# A helical minibinder against a cupin type-2 domain-containing protein

Target sequence: MAITRHERISAENRFGGSGTIHIEKLLGPAELDGKCAMYARVTIPPHASMGLHRHEGNTETYHILSGRARYNDNGTEVEIGPGTTTFCGDGEAHAIENISDNEDLVFMALVINK

Starting binder sequence: SRSLRSAERRLLRFLERAGVDDASRERFIRIFNRLLARLTEGEESSAEVFDDLLTILEQFSVQYDFSDEDADEFEAIARQALRELQAA

Backbone model:
């Protein structure tokens, strides 16, 4: 079946970040087929964040759909917006914060297993 | 020849009960052992390795829908693994 229903999870202070973020897992284990750990749409309300965390045995890509973010790439911060794709490799660390006062940050997240 | 440590056997049983597929269980165990090796190789302190393991738990909890009881069990396994390494 090509049309899926997905589960939404709310996470408070994820990886030591601020506020509550929302993760909509778009594919279940059967669709992921052991190739990826997660394909999700993430919503981060104004000034909420995910803290710095390291990936081990997998990689993570964000693709920004809307909003403005401060992205931490292994300790170096950069501001990013819609159309930007980030890649956090195996053994690398990243964080992301919504720096908008009044707009949600929305991005796709893809976790690929190594 | 090598044998599984008590904490690693407990981890295997935990992953099976939590419904983690075979390939993901093998991957998780390799990650778990790699993080523990940072302690024995002198790259990180016991406290730093524990924090790394909890970060991995936080990732996997969303990926595999771990309950609060699952998270508590993993934390206990991580503490046991670190105790076993210090006793050796």
């Amino acid at each position: 079946m090509a049309i899926t229903r997905h589960e939404r999870i709310s996470a408070e202070n994820r990886f030591g970040g601020s506020g509550t973020i929302h993760i909509e897992k778009l594919l279940g284990p059967a669709e992921l087929d052991g190739k990826c750990a997660m394909y999700a749409r993430v919503t981060i309300p104004p000034h909420a964040s995910m803290g710095l965390h390291r990936h081990e045995g997998n990689t993570e890509t964000y693709h920004i759909l809307s909003g403005r973010a401060r992205y931490n790439d292994n300790g170096t911060e950069v501001e990013i917006g819609p159309g930007t794709t980030t890649f956090c490799g195996d053994g690398e660390a990243h964080a992301i914060e919504n720096i908008s006062d009044n707009e949600d940050l929305v991005f796709m997240a893809l976790v690929i297993n190594k | 020849s090598r044998s599984l440590r008590s904490a690693e056997r407990r981890l295997l049983r935990f992953l099976e009960r939590a419904g983690v597929d075979d390939a993901s269980r093998e991957r998780f165990i390799r990650i778990f052992n790699r993080l523990l090796a940072r302690l024995t190789e002198g790259e990180e302190s016991s406290a730093e390795v524990f924090d790394d393991l909890l970060t991995i738990l936080e990732q996997f909890s969303v990926q595999y829908d771990f309950s609060d009881e699952d998270a508590d069990e993993f934390e206990a396994i991580a503490r046991q693994a670190l105790r076993e390494l210090q006793a050796a």

The target is a cupin type-2 domain-containing protein. Its site combines strand residues, including Ile23, Lys25, Ala37, Arg54 and Asn113, with loops carrying Arg14, Phe15 and Glu56. The 88-residue binder meets it mainly through helices 2 and 3.

None of these binders has been made or tested; structures and binding effects alike are computed. Every substitution is in the binder, and each mutant is compared with the parent sequence, meaning the best design so far.

## The two-helix contact face

How is the favourability of binding affected by changing arginine 27 to glutamine, threonine 55 to valine, glutamine 59 to leucine and glutamine 63 to alanine?

Prediction: It drops sharply, and no reliable complex emerges. In the parent, Arg27 and Gln59 hydrogen-bond to the backbones of target Lys114 and Arg54, while Thr55 and Gln63 touch target Phe15 and Ala37, respectively. Leucine's side chain cannot hydrogen-bond and alanine has little reach, so several losses may combine.

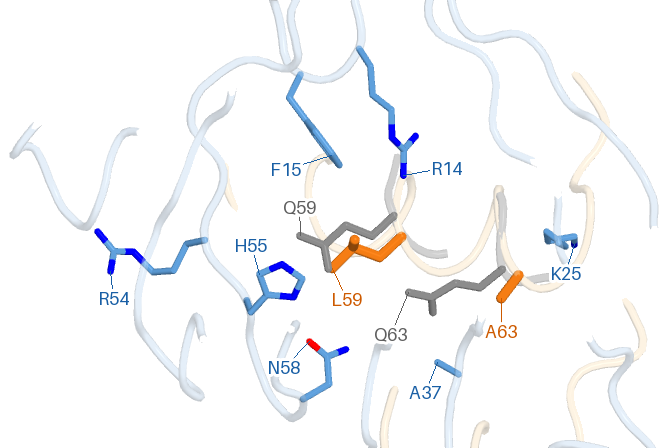
Glutamine 59 to leucine and glutamine 63 to alanine on the parent's pose, with old side chains gray, new ones orange and target residues, including Phe15, Ala37 and Arg54, blue. Here and below, any dashes link polar atoms that lie close in one sampled model; the discussion ignores those that don't recur across predictions.

Would one anticipate weaker binding after changing arginine 27 to glutamine, glutamate 58 to tryptophan, glutamine 59 to lysine and valine 62 to glutamine?

Prediction: Yes, much weaker binding is anticipated, with the binder's position uncertain. The parent's Glu58, Gln59 and Val62 line helix 3 against target Arg14, Phe15 and Ile23. Removing an acid and adding a lysine may suit this arginine-bearing surface poorly.

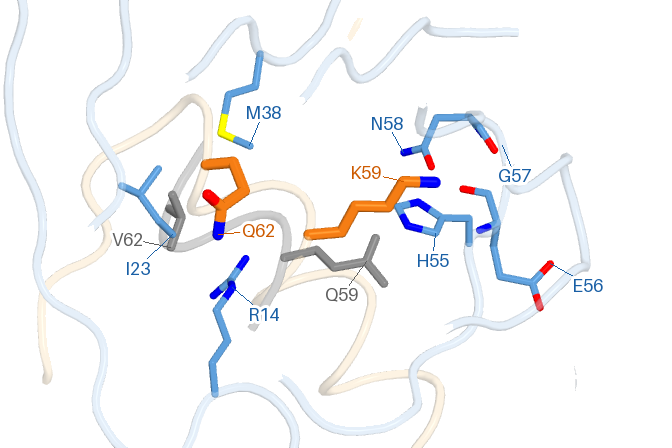
Glutamine 59 to lysine and valine 62 to glutamine, overlaid near target Arg14, Ile23 and His55.

Is a mutant changing leucine 35 to aspartate, glutamate 58 to alanine, valine 62 to serine and aspartate 65 to glutamate going to bind worse?

Prediction: Yes, far worse, and it cannot be placed reliably. Aspartate puts negative charge where binder Leu35 meets target Glu56, which could cause repulsion. Alanine and serine also offer less packing surface to target Arg14, Phe15 and Ile23.

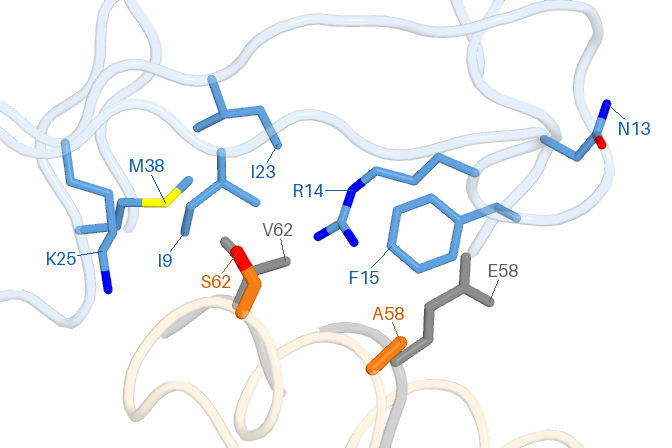
Valine 62 to serine and glutamate 58 to alanine, overlaid near target Arg14, Phe15 and Ile23.

## Around target Glu56 and Asn113

True or false: changing arginine 27 to serine and arginine 38 to lysine loosens binding.

Prediction: True; modelled binding is much looser, with no dependable pose. On the parent's helix 2, Arg27 reaches target Asn113 and Lys114, and Arg38 forms a salt bridge with target Glu56. Serine is probably too short to stand in, while lysine keeps the charge but changes the hydrogen-bonding geometry.

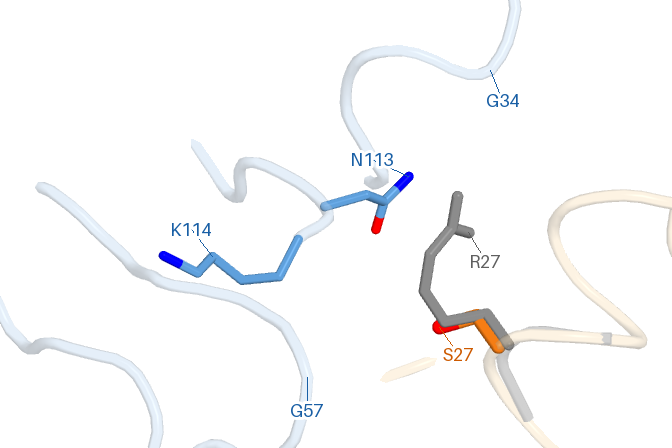
Arginine 27 to serine, overlaid near target Asn113 and Lys114.

Would changing isoleucine 31 to alanine and arginine 38 to glutamine hurt how the binder sticks?

Prediction: Yes, it is predicted to hurt badly, leaving the arrangement unresolved. Binder Ile31 rests against target Glu56 and Gly57, and binder Arg38 pairs with that same glutamate. Losing bulk and charge together plausibly undermines the hold on this loop.

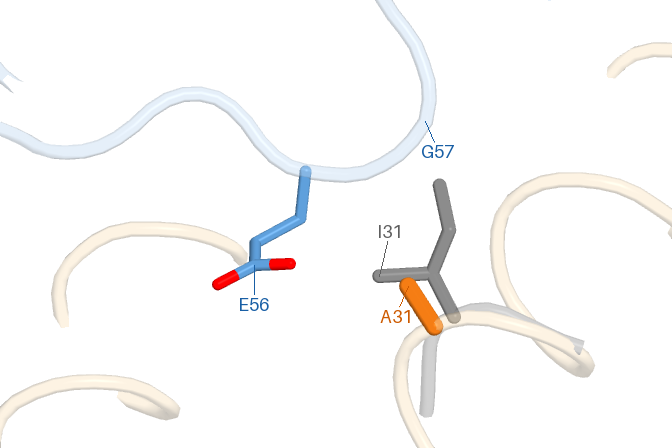
Isoleucine 31 to alanine, overlaid near target Glu56 and Gly57.

Should the pairing of arginine 38 to lysine with aspartate 65 to asparagine be avoided?

Prediction: Yes, expected binding falls steeply, and no clear docking position remains. The parent's Arg38 and Asp65 form salt bridges with target Glu56 and Lys25, respectively. Both substitutions look conservative, yet lysine has less reach and asparagine has no charge; either could matter.

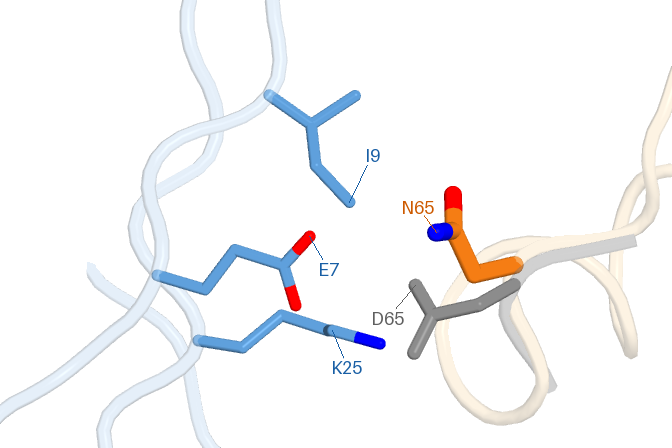
Aspartate 65 to asparagine, overlaid near target Glu7 and Lys25.

What happens to the favourability of binding on changing arginine 27 to glutamine, isoleucine 31 to histidine, arginine 38 to tyrosine and threonine 55 to tryptophan?

Prediction: It goes far down, and the modelled complex is unreliable. Tyrosine cannot replace the salt bridge to target Glu56, and the new rings at binder positions 31 and 55 might crowd target Gly57 and Phe15.

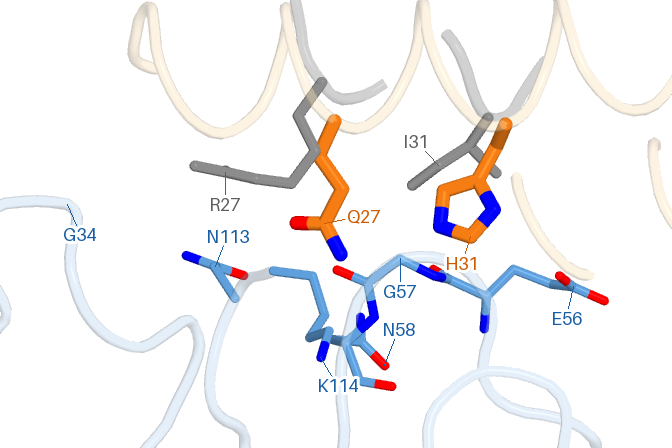
Arginine 27 to glutamine and isoleucine 31 to histidine, overlaid near target Glu56, Gly57 and Asn113.

## Helix 3 and the target's strands

Would one expect poorer binding from changing leucine 35 to alanine and glutamine 63 to glutamate?

Prediction: Yes, far poorer binding is expected. Alanine trims a side chain that touches target Glu56, while glutamate adds charge at the position beside target Ala37. Without a trustworthy pose, neither can be singled out.

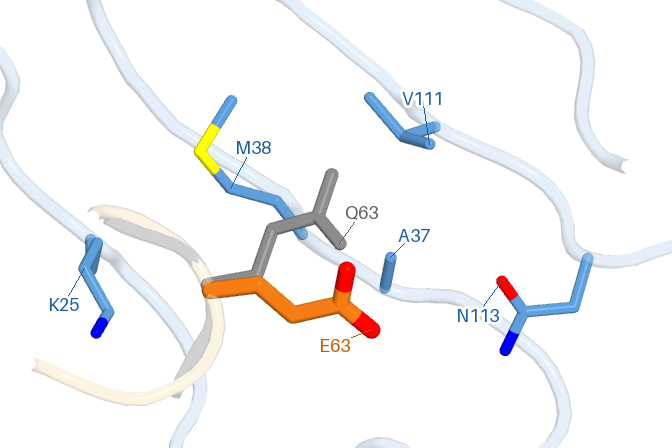
Glutamine 63 to glutamate, with target Lys25, Ala37 and Met38.

Will a mutant changing arginine 27 to methionine, isoleucine 56 to valine, glutamate 58 to lysine and aspartate 65 to leucine bind worse?

Prediction: Yes, much worse, with no settled placement. Lysine brings positive charge to where binder Glu58 lies against target Arg14, and leucine cannot form the salt bridge to target Lys25. A poorer charge match is a plausible cause.

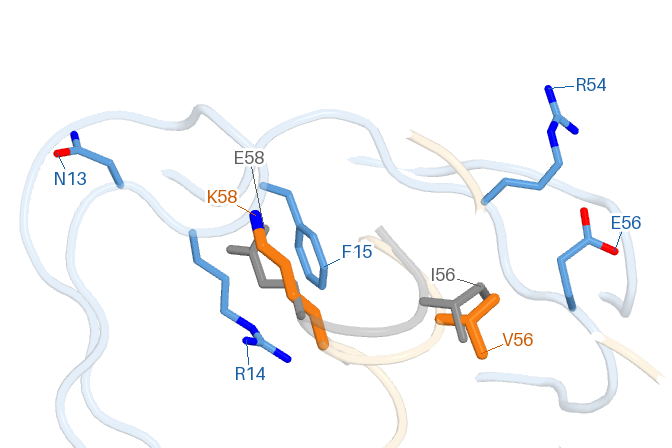
Glutamate 58 to lysine and isoleucine 56 to valine, overlaid near target Arg14, Phe15 and Glu56.

True or false: changing leucine 35 to tyrosine, threonine 55 to isoleucine, glutamine 63 to asparagine and aspartate 65 to serine makes binding less tight.

Prediction: True, by a wide margin, and the computed pose is doubtful. Serine gives up the charge facing target Lys25, asparagine may fall short of target Ala37, and tyrosine may fit awkwardly beside target Glu56.

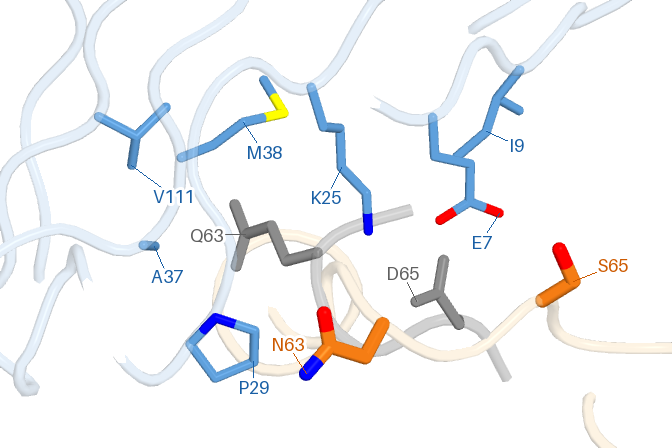
Glutamine 63 to asparagine and aspartate 65 to serine, overlaid near target Glu7, Lys25 and Ala37.

Would it hurt binding to change isoleucine 31 to valine, threonine 55 to asparagine, valine 62 to isoleucine and glutamine 63 to glutamate?

Prediction: No, it is expected to help. Binder Asn55 trades contact with target Phe15 for contact with target His53 and a hydrogen bond to the target's Arg54 backbone. Binder Ile62 keeps target Arg14 and Ile23 and also reaches Ile9, suggesting that its extra carbon fills out a hydrophobic patch.

Binder Glu63 stays on target Ala37, adding Met38 and a backbone hydrogen bond to Lys25. Binder Val31 retains target Glu56 but loses Gly57. No substitution can take sole credit, and all four enter the parent sequence.

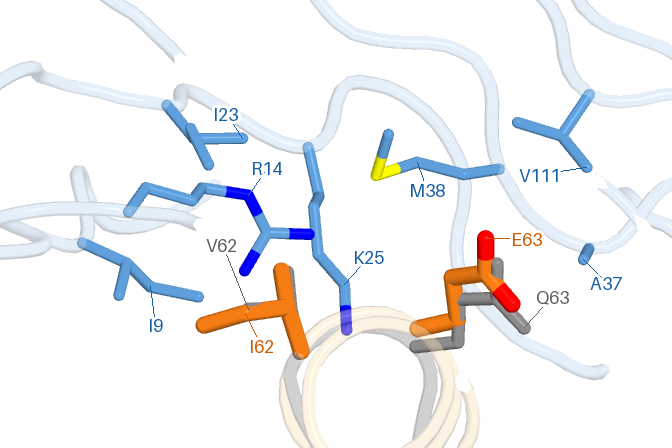
Valine 62 to isoleucine and glutamine 63 to glutamate, with target Ile9, Ile23, Lys25 and Met38.

Should one avoid changing arginine 27 to glycine together with aspartate 65 to glutamine?

Prediction: Yes, computed binding drops greatly, and no credible complex forms. Glycine has no side chain to reach target Asn113 and Lys114, and it may also loosen helix 2. Neutral glutamine cannot keep the salt bridge to target Lys25.

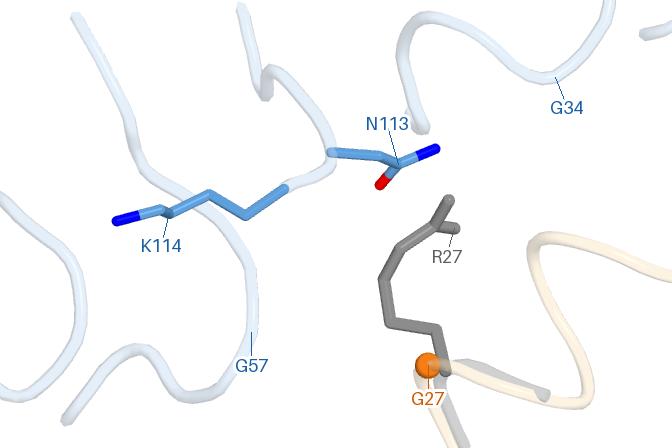
Arginine 27 to glycine, overlaid near target Asn113 and Lys114.

How does the favourability of binding respond to changing asparagine 55 to histidine and glutamine 59 to methionine?

Prediction: It goes up. Both old side chains hydrogen-bond to the backbone of target Arg54. In their place, binder His55 lies against target Phe15 and His53, while Met59 touches those rings and the target's own His55. A ring and a flexible nonpolar chain appear to suit this aromatic cluster.

Elsewhere, binder Asp52 gains a salt bridge with target Arg54, although binder Arg38 now sits near that like charge. The binder also loses its Arg27 hydrogen bond to target Lys114, its Leu35 contact with target Glu56 and its Glu58 backbone bond to target Arg14. Both substitutions join the parent sequence.

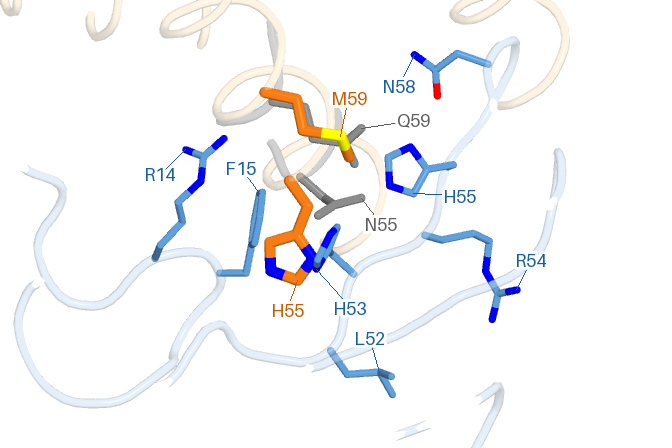
Glutamine 59 to methionine and asparagine 55 to histidine, with target Phe15, His53, Arg54 and His55.

Is a mutant changing leucine 57 to valine and isoleucine 62 to valine going to bind worse?

Prediction: Yes, far worse. Binder Val62 touches target Arg14 instead of Ile9. Binder Glu58 gains a salt bridge with that arginine but loses its hydrogen bond to the target's Phe15 backbone, and binder Asp65 loses its bridge to target Lys25. Position 57 makes no lasting target contact either way, though valine there could disturb helix 3.

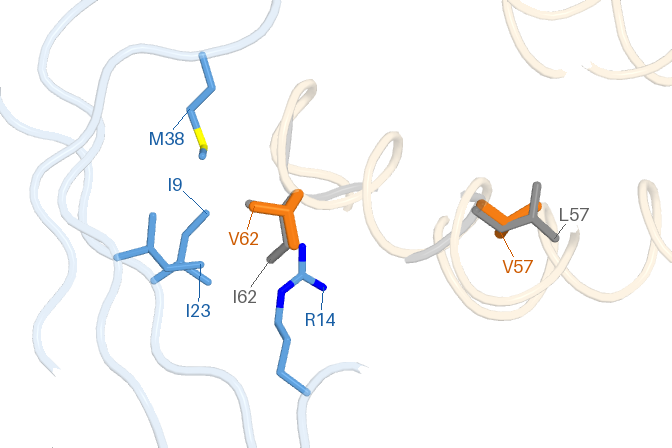
Isoleucine 62 to valine and leucine 57 to valine, with target Ile9, Arg14 and Ile23.

## Helix 2 and its neighbours

True or false: changing valine 31 to isoleucine and glutamate 44 to arginine weakens binding.

Prediction: True; modelled binding is much weaker. Binder Ile31 regains target Gly57, and binder Leu35 and Glu58 recover contacts with target Glu56 and Arg14. However, target Arg54 parts from binder Asp52 and Arg38, and the lost Asp52 salt bridge may outweigh the gains. Loop position 44 has no stable target contact before or after, so its role is unexplained.

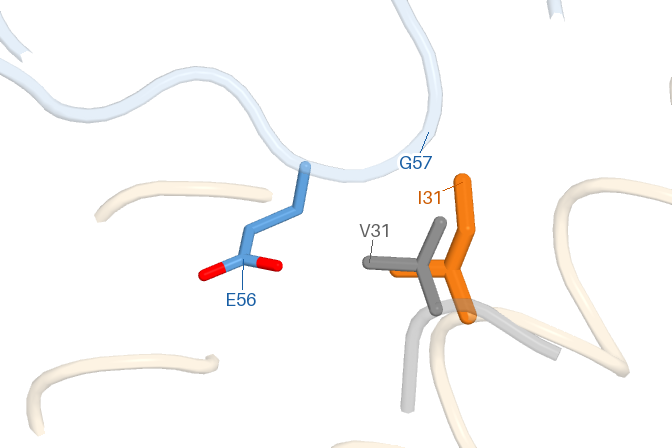
Valine 31 to isoleucine, with target Glu56 and Gly57.

Would changing arginine 34 to valine and isoleucine 56 to valine hurt the binder's grip?

Prediction: Yes, it is predicted to hurt severely. Binder Arg34 forms salt bridges with target Glu56 and Asp90, and binder Ile56 presses against Glu56. Both valines merely graze that glutamate. A new salt bridge from binder Glu58 to target Arg14 apparently cannot compensate.

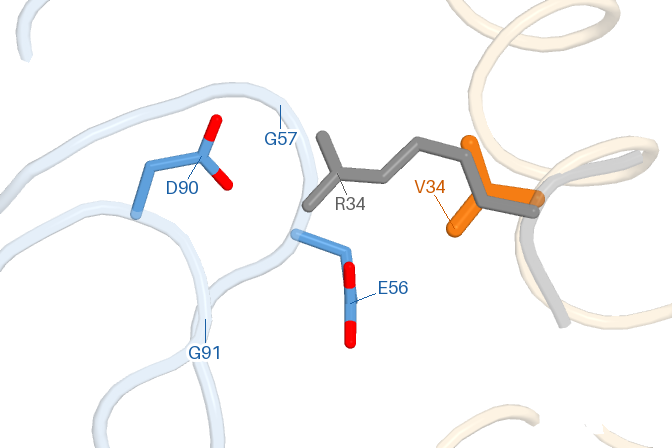
Arginine 34 to valine, with target Glu56 and Asp90.

Should the combination of arginine 38 to threonine, histidine 55 to isoleucine, isoleucine 62 to leucine and glutamate 63 to asparagine be avoided?

Prediction: Yes, expected binding falls a long way, and the binder's placement becomes uncertain. The mutant gives up a charge partner for target Glu56 and the ring facing target Phe15 and His53, while reshaping the side chains at target Ile9 and Ala37. Any of these could contribute.

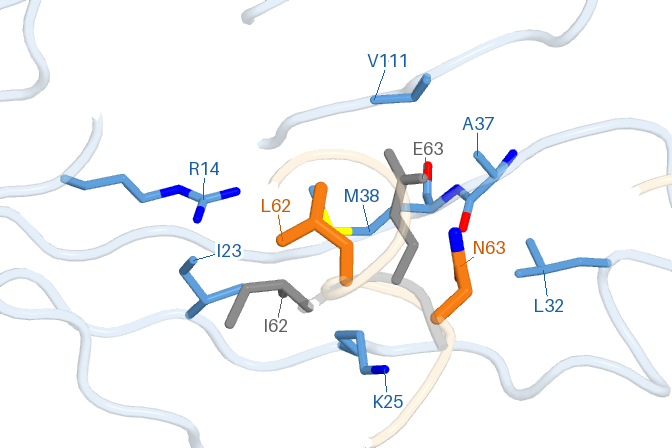
Isoleucine 62 to leucine and glutamate 63 to asparagine, overlaid near target Ile23, Lys25 and Ala37.

Would one anticipate weaker binding after changing serine 24 to glycine and leucine 36 to valine?

Prediction: Yes, weaker binding is anticipated. Neither position touches the target consistently before or after, so contacts do not explain it. Glycine and valine both favour helices less than the residues they replace, which might unsettle helix 2.

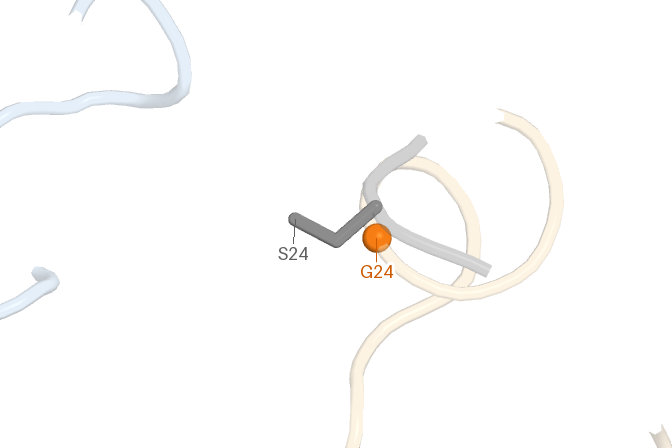
Serine 24 to glycine, with no target residue close enough to draw.

## The whole interface

The best design changes isoleucine 31 to valine, threonine 55 to histidine, glutamine 59 to methionine, valine 62 to isoleucine and glutamine 63 to glutamate. It is predicted to bind far better than the start, with a confidently modelled interface.

Final binder sequence: SRSLRSAERRLLRFLERAGVDDASRERFIRVFNRLLARLTEGEESSAEVFDDLLHILEMFSIEYDFSDEDADEFEAIARQALRELQAA

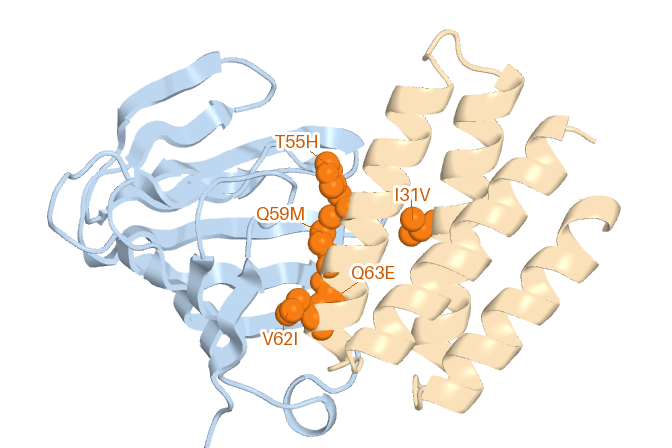
The final complex, with the target pale blue, the binder pale orange and side chains that differ from the start as orange spheres.

On helix 3, the predictions favor histidine at 55 and methionine at 59 against the target's aromatic cluster, isoleucine at 62 reaching target Ile9, and glutamate at 63 beside target Ala37. Binder Val31 and Ile56 supply aliphatic packing against target Glu56.

Around these, they favor matched charges: binder Arg34 and Arg38 at target Glu56, binder Asp52 at target Arg54, and binder Asp65 at target Lys25. Long polar side chains complete the face, with binder Arg27 on target Asn113 and binder Glu58 bonded to the target's Phe15 backbone.

The predictions disfavor combinations that shorten these arginines, neutralize or reverse the acids at 58 and 65, or put poorer helix formers even at positions away from the target. Because every mutant carries several substitutions, these preferences are firmer for the combinations than for any single residue.